The target is a TonB C-terminal domain-containing protein from Microvirga.

Target sequence: MFVLMGAIPAQALSKSEKTALVGILVAQIARCYSPAPGQTEAAIIKLHLERNGSVADLQVLEPQPNSETNQAVIQAAERAIRRCAHFEIPAKFGASYDLWKRVTIQLGR

Starting nanobody, numbered sequentially along its chain: DVQLVESGGGLVQPGGSLRLSCAASESIAGIPMMAWYRQGPGEQRELVAVISRKYVRMYADSVKGRFTISRDNAKNMVYLLMSNLRPEDTAVYYCNRILGEPWGQGTQVTVSS

The two are predicted to dock like this:
């Protein structure tokens, strides 16, 4: 028995396991997201998640906040994340944290 | 079981664009998540893009910024707009519900100079 057991890399997820994880993330965000009234543009956001599923950081990548319409789109995305600031991630995905600690999501059209 | 017919594939040069279409035999309006998958030669089928009924989308890292998934619930269609195509995007493309069955025949995309 070797002390080297701590150096074993985490097992990669199968294609079906990655699909399930994506579905879990998208389903939870979809419950909290409502587009801005009259929205015709999408918001692209990047999330940093903690291991416990809490949102550590939110960055809105698009659109730029250069109009009232764009500011409303950004605010709808921020509101969705405030409502869903914690994601329930099944324990079996804990070893794969590097795969879901940073996610990019498109909200709206 | 939902029957799925994919179309719009073809042979394109690197940097080219294609728009894939997916016609479903049943209404997709009530289906929470629709997705595009692809399978390259000798590979397992992998998720490319997913879209929820509320238009929350995620993409595989390899296609992010180049591909766009959309759904038209009124026309019972799902689309994948592919741009800036690369040889590694060569695959048979399938649409389905997330983790769904059965599969359609798919549509071949070949990116070759």
């Amino acid at each position: 028995m070797f002390v080297l057991m701590g150096a074993i890399p985490a097992q990669a997820l199968s294609k079906s396991e990655k699909t399930a994880l994506v579905g879990i993330l998208v389903a939870q965000i979809a419950r909290c997201y409502s587009p801005a009234p009259g929205q015709t543009e999408a918001a692209i956001i990047k999330l940093h998640l903690e291991r416990n599923g809490s949102v550590a950081d939110l960055q809105v990548l698009e659109p730029q906040p250069n109009s009232e319409t764009n500011q409303a789109v950004i605010q709808a995305a921020e509101r969705a994340i405030r409502r869903c600031a914690h994601f329930e991630i099944p324990a079996k995905f804990g070893a794969s944290y590097d795969l879901w600690k940073r996610v990019t999501i498109q909200l709206g059209r | 079981d939902v029957q799925l017919v994919e179309s719009g594939g073809g042979l394109v040069q690197p940097g080219g664009s294609l728009r894939l279409s997916c016609a479903a035999s049943e209404s997709i309006a009530g289906i929470p998540m629709m997705a595009w998958y692809r399978q390259g030669p000798g590979e397992q089928r992998e998720l490319v893009a997913v879209i929820s009924r509320k238009y929350v989308r995620m993409y595989a890292d390899s296609v992010k910024g180049r591909f766009t998934i959309s759904r038209d619930n009124a026309k019972n269609m799902v689309y994948l707009l592919m741009s800036n195509l690369r040889p590694e995007d060569t695959a048979v493309y399938y649409c389905n519900r997330i983790l769904g069955e059965p599969w359609g025949q798919g549509t071949q995309v070949t990116v070759s100079s």

All structures and changes in binding described here were predicted by computation, not measured.

Trial 1 made the replacements R57W/M58L/I98V in the starting nanobody and gave a large predicted loss. In CDR2, R57 had paired backbone to backbone with the target's strand residue Q106 and hydrogen-bonded to the backbone of G108 and R109. M58 had lain against the target's V22, L25, V26, V103 and I105, and I98 in CDR3 against its T19. The variant could not be placed reliably on the target, and no single replacement could be blamed.

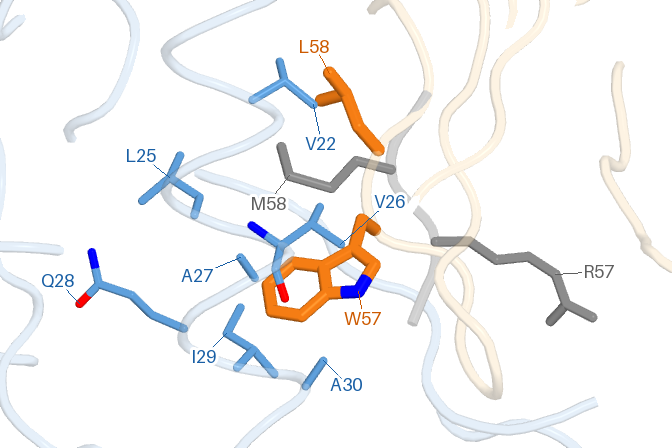
R57W and M58L laid onto the earlier pose near target V22, L25 and V26, with old side chains gray, new ones orange and target residues blue. In every panel, a dashed line is a polar contact in that particular model; the text goes by what most predictions agree on, which may be fewer bonds.

Trial 2 tried M58F alone, for a predicted gain. The phenylalanine touched only the target's V22 and I105, fewer residues than methionine had reached, and the binder's V50 lost its contact with V22. A rigid ring may have suited this hydrophobic patch between helix and strand, though the contacts alone did not explain the gain. This became the best design so far.

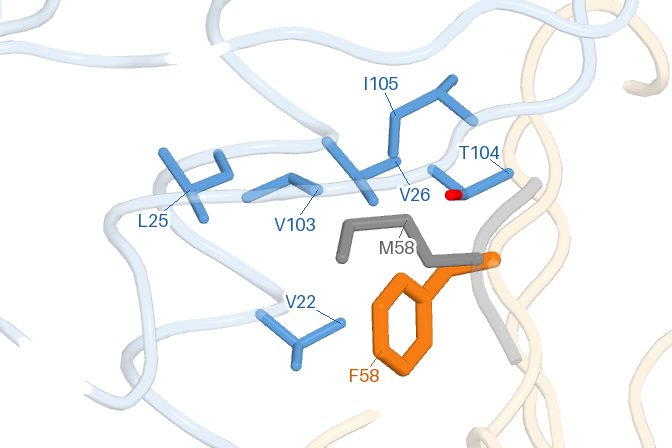
M58F among target V22, L25, V26, V103 and I105.

With Y55G/F58I/I98L, trial 3 suffered a large predicted loss and yielded no dependable pose. Y55 in CDR2 had made a backbone hydrogen bond to the target's G108, while I98 had touched its T19 and G23. Glycine may have loosened the loop, or isoleucine may have fitted poorly in place of the ring, but the effects could not be separated.

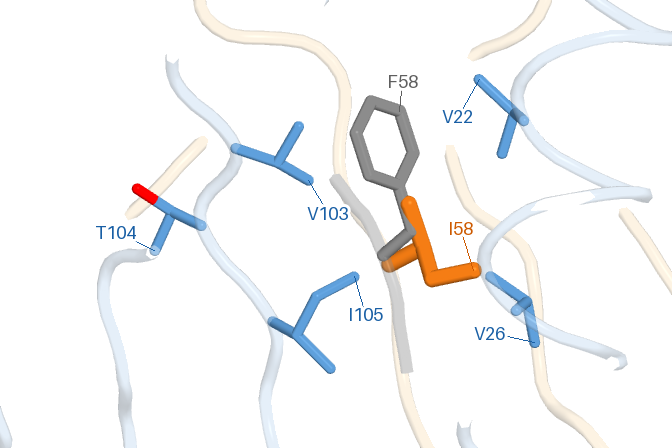
F58I laid onto the earlier pose beside target V22, V26 and I105.

Y55N, in trial 4, left predicted binding about the same and was not kept. Asparagine preserved the backbone hydrogen bond to the target's G108 and also rested against that residue. A bond between backbones needs no particular side chain, which probably made the aromatic ring dispensable.

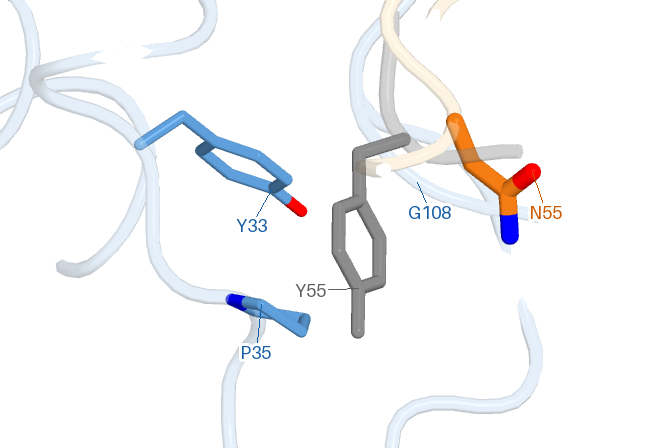
Y55N near target Y33, P35 and G108.

Trial 5 combined R57Y/F58T/I98R, and the result was a large predicted loss with no trustworthy pose. The set removed the arginine that bonded to the target's last two residues, put a small polar group where F58 had met V22 and I105, and brought a charge to the binder's contact with T19 and G23. Any of these could have done the damage.

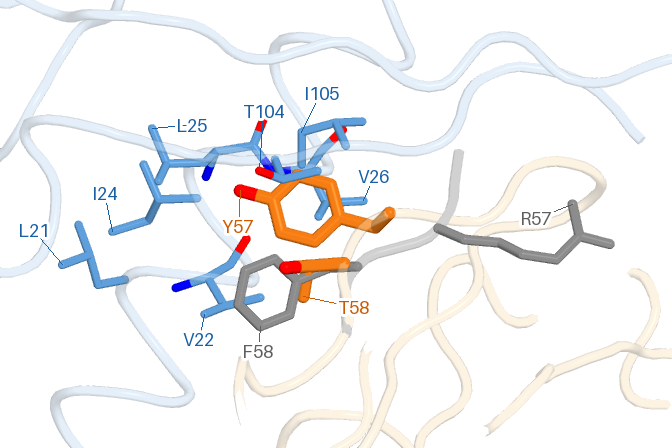
R57Y and F58T laid onto the earlier pose near target V22, V26, T104 and I105.

In trial 6, M33I/F58L/L99G brought a large predicted loss. In CDR1, isoleucine kept methionine's contacts with the target's G23 and V26 but lost A27. L58 touched the target's V22 and V26 and no longer reached I105 on the strand, while glycine in CDR3 gave up L99's contacts with T19 and A20. Packing had thinned at three places, with each one's share unknown.

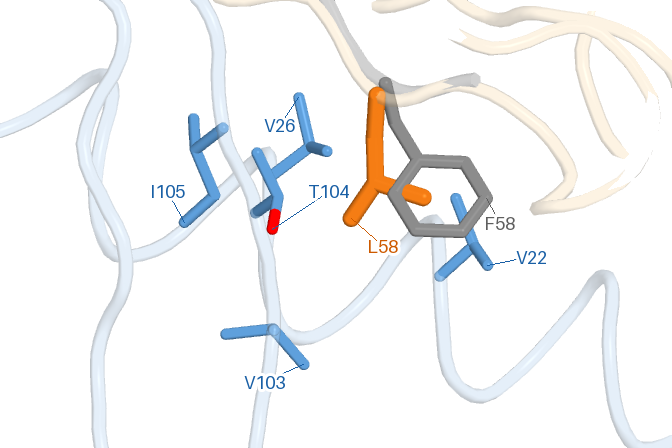
F58L beside target V22, V26 and I105.

The single replacement S52I in trial 7 caused a large predicted loss, leaving the complex without a reliable model. This CDR2 serine had only grazed V26 and A30 on the target's helix. Isoleucine branches right beside the backbone, and bulk in that spot may have crowded the helix or distorted the binder's loop.

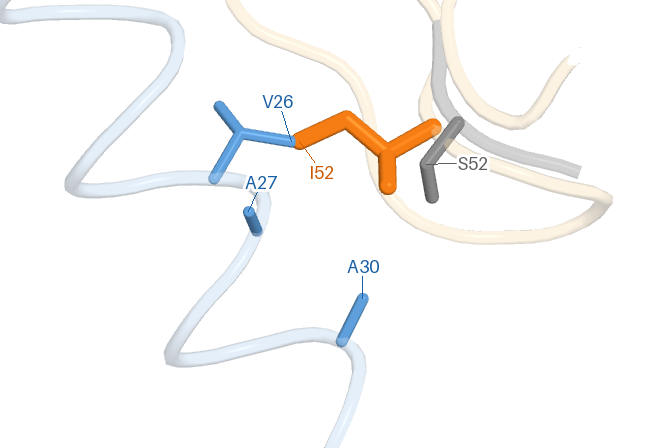
S52I laid onto the earlier pose facing target V26, A27 and A30.

Trial 8 reversed a CDR2 charge with K54D, at the cost of a large predicted loss and any dependable pose. The lysine had made no consistent contact with the target, so the contacts offered no explanation. A negative charge may have been unwelcome near the end of the target's helix, where backbone carbonyls tend to be exposed.

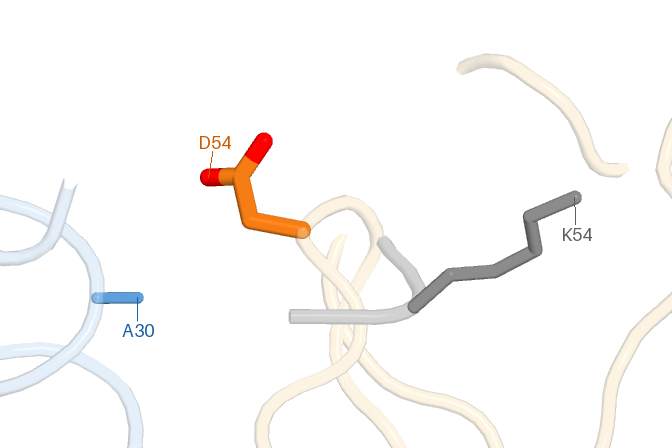
K54D laid onto the earlier pose near target A30.

R57K gave a predicted gain in trial 9. Lysine kept the backbone pairing and packing with the target's Q106, as well as the hydrogen bond to the backbone of R109, but lost the bond to G108. The contacts did not account for the improvement, although the slimmer cation may have fitted more easily at the target's chain end. K57 joined F58 in the best design so far.

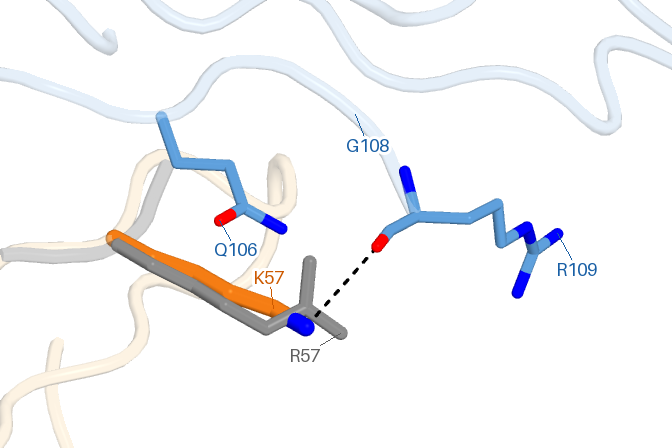
R57K beside target Q106, G108 and R109.

Trial 10 introduced I31M/Y55H/F58L and ended in a large predicted loss. Position 31 in CDR1 had no lasting target contact before or after, and H55 retained tyrosine's contacts with the target's G108. L58 again exchanged the target's I105 for V26, while the binder's V50 regained V22. Losing the reach to the strand was a plausible cause, but I31M could also have disturbed the binder internally.

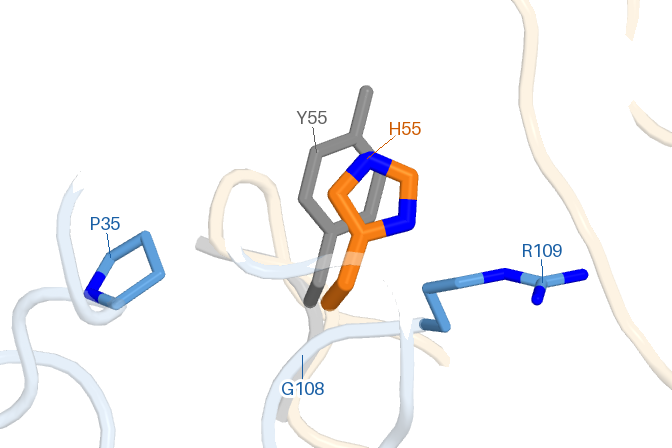
Y55H near target P35, G108 and R109.

A large predicted loss followed V50T/Y55W/L99Y in trial 11, and no credible pose emerged. V50 in CDR2 had lightly brushed the target's V22 and V26, so threonine put a hydroxyl beside a hydrophobic surface. The other replacements set larger rings where the binder had met the target's G108 and its T19 and A20. Misplaced polarity and crowding were both possible.

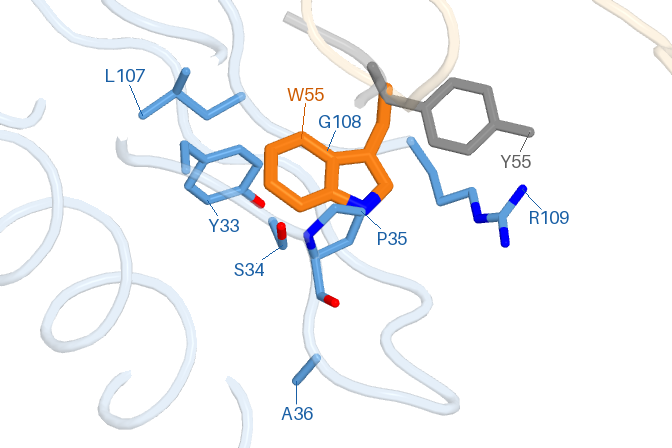
Y55W laid onto the earlier pose near target Y33, P35, G108 and R109.

Trial 12 tested Y55H by itself, with no appreciable predicted change, and it was not adopted. Histidine held the same backbone bond and packing with the target's G108 as tyrosine had. That pointed to I31M, F58L or the combination as the source of the loss in trial 10.

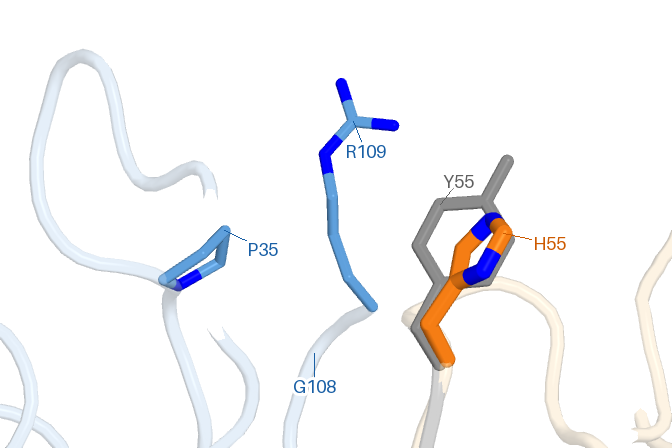
Y55H beside target P35, G108 and R109.

In trial 13, V56A produced a large predicted loss, and the binder could no longer be positioned with confidence. V56 in CDR2 had nestled among the target's helix residues V26, I29 and A30, loop residue Y33 and strand residue L107. Removing just two methyl groups probably left this hydrophobic pocket underfilled, marking the valine as an anchor.

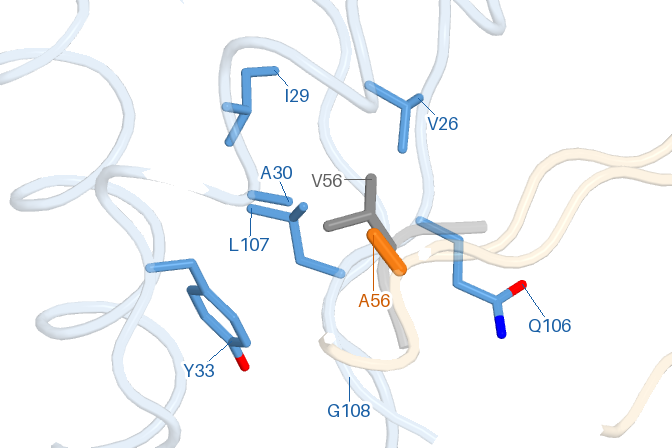
V56A among target V26, I29, A30, Y33 and L107.

For L99G in trial 14, predicted binding was essentially unchanged, and the leucine stayed. Glycine lost the contacts with the target's T19 and A20, so that packing apparently contributed little. In hindsight, M33I and F58L were the likelier culprits in trial 6, though that design still carried R57.

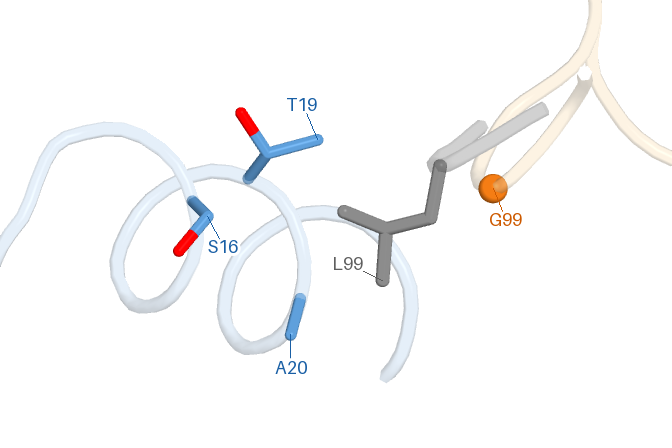
L99G near target S16, T19 and A20.

Trial 15, F58M/I98L/L99E, came out about level in predicted binding and was set aside. Methionine touched the target's L25 and V26 in addition to V22 and I105. L98 remained on the target's T19 and E99 on T19 and A20, while the binder's framework Y37 lost T19. Since methionine had ranked below phenylalanine in trial 2, the CDR3 replacements may have offset it, or K57 may have narrowed the difference.

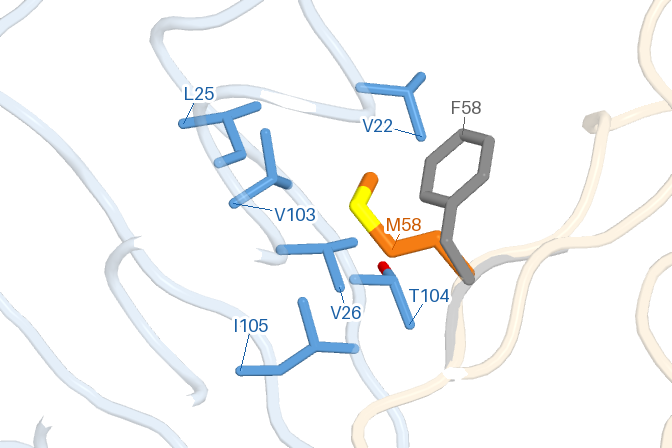
F58M among target V22, L25, V26 and I105.

Trial 16 brought together S52H/Y55N/I98L for a predicted gain. Histidine settled against the target's V26 and A30, which serine had scarcely reached, and the binder's K54 gained hydrogen bonds to the backbone of the target's A30 and Y33. N55 and L98 maintained the existing contacts with the target's G108 and T19. S52H was the likeliest contributor, its flat ring perhaps fitting where branched isoleucine had not, but it was never tested alone. All three replacements entered the best design so far.

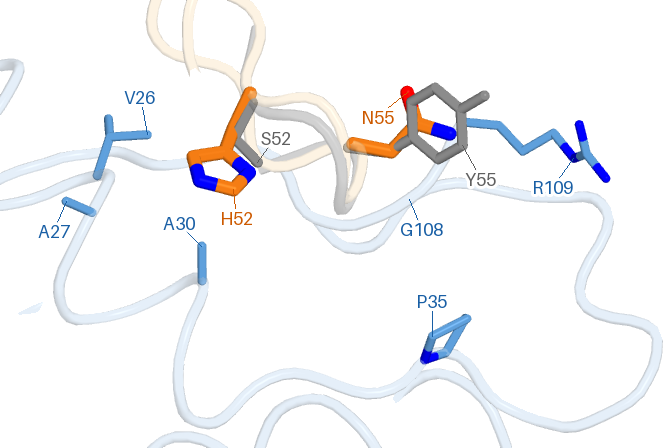
Y55N and S52H with target V26, A30, P35 and G108.

V56P/F58L/L98I in trial 17 led to a large predicted loss without a reliable pose. Proline replaced the valine in the target's pocket around I29, Y33 and L107, and would have constrained the binder's backbone between its bonds to G108 and Q106. Leucine also displaced the ring on the target's V22 and I105. Either seemed a likelier cause than restoring isoleucine beside its T19, though none was isolated.

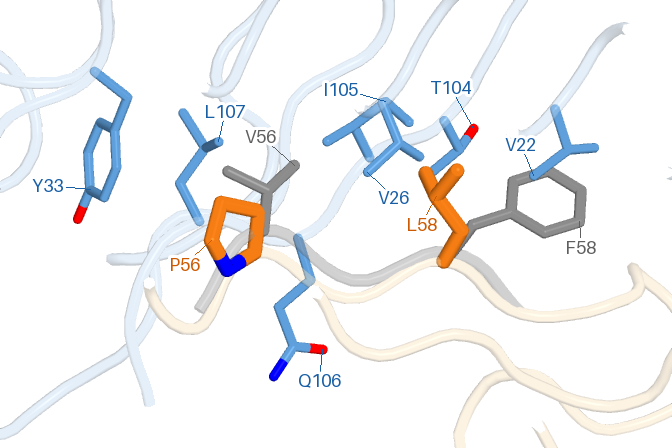
V56P and F58L laid onto the earlier pose near target V22, V26, Y33, I105 and L107.

The best design overall was that of trial 16, carrying S52H/Y55N/R57K/M58F/I98L. It showed a large predicted gain over the start and a confidently modelled interface.

Final sequence: DVQLVESGGGLVQPGGSLRLSCAASESIAGIPMMAWYRQGPGEQRELVAVIHRKNVKFYADSVKGRFTISRDNAKNMVYLLMSNLRPEDTAVYYCNRLLGEPWGQGTQVTVSS

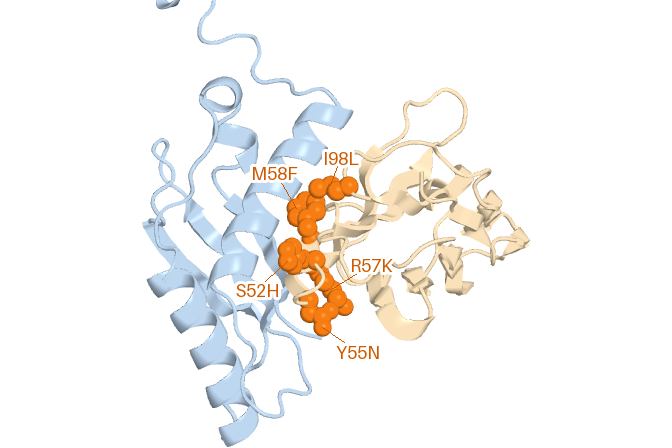
The whole final complex, with the target pale blue, the binder pale orange and the side chains that differ from the start as orange spheres.

Taken together, the predictions favored a CDR2 that packed against the target's helix while pairing with its terminal strand. Binder position 56 called for valine in the pocket of V26, I29, A30, Y33 and L107. Position 58 did best with a hydrophobic side chain spanning the target's V22 and I105, with phenylalanine ahead of methionine in the direct comparison. Lysine was preferred to arginine at 57, beside the target's Q106 and R109. The best design also had histidine at 52 against the helix and lysine at 54 bonding to the target's backbone.

Binder position 55 kept its backbone bond to the target's G108 with tyrosine, asparagine or histidine. In CDR3, 98 accommodated isoleucine or leucine and 99 tolerated even glycine. The binder's M33 on the target's G23 and V26, L47 on T19 and V22, and E46 in a salt bridge with K15 persisted from start to finish, but their importance was not tested individually.

The predictions argued most directly against shrinking the binder's V56, placing isoleucine at 52 or putting aspartate at 54. Every variant with leucine, isoleucine or threonine at 58, an aromatic residue at 57, or glycine or tryptophan at 55 also showed a large predicted loss, though always alongside other replacements.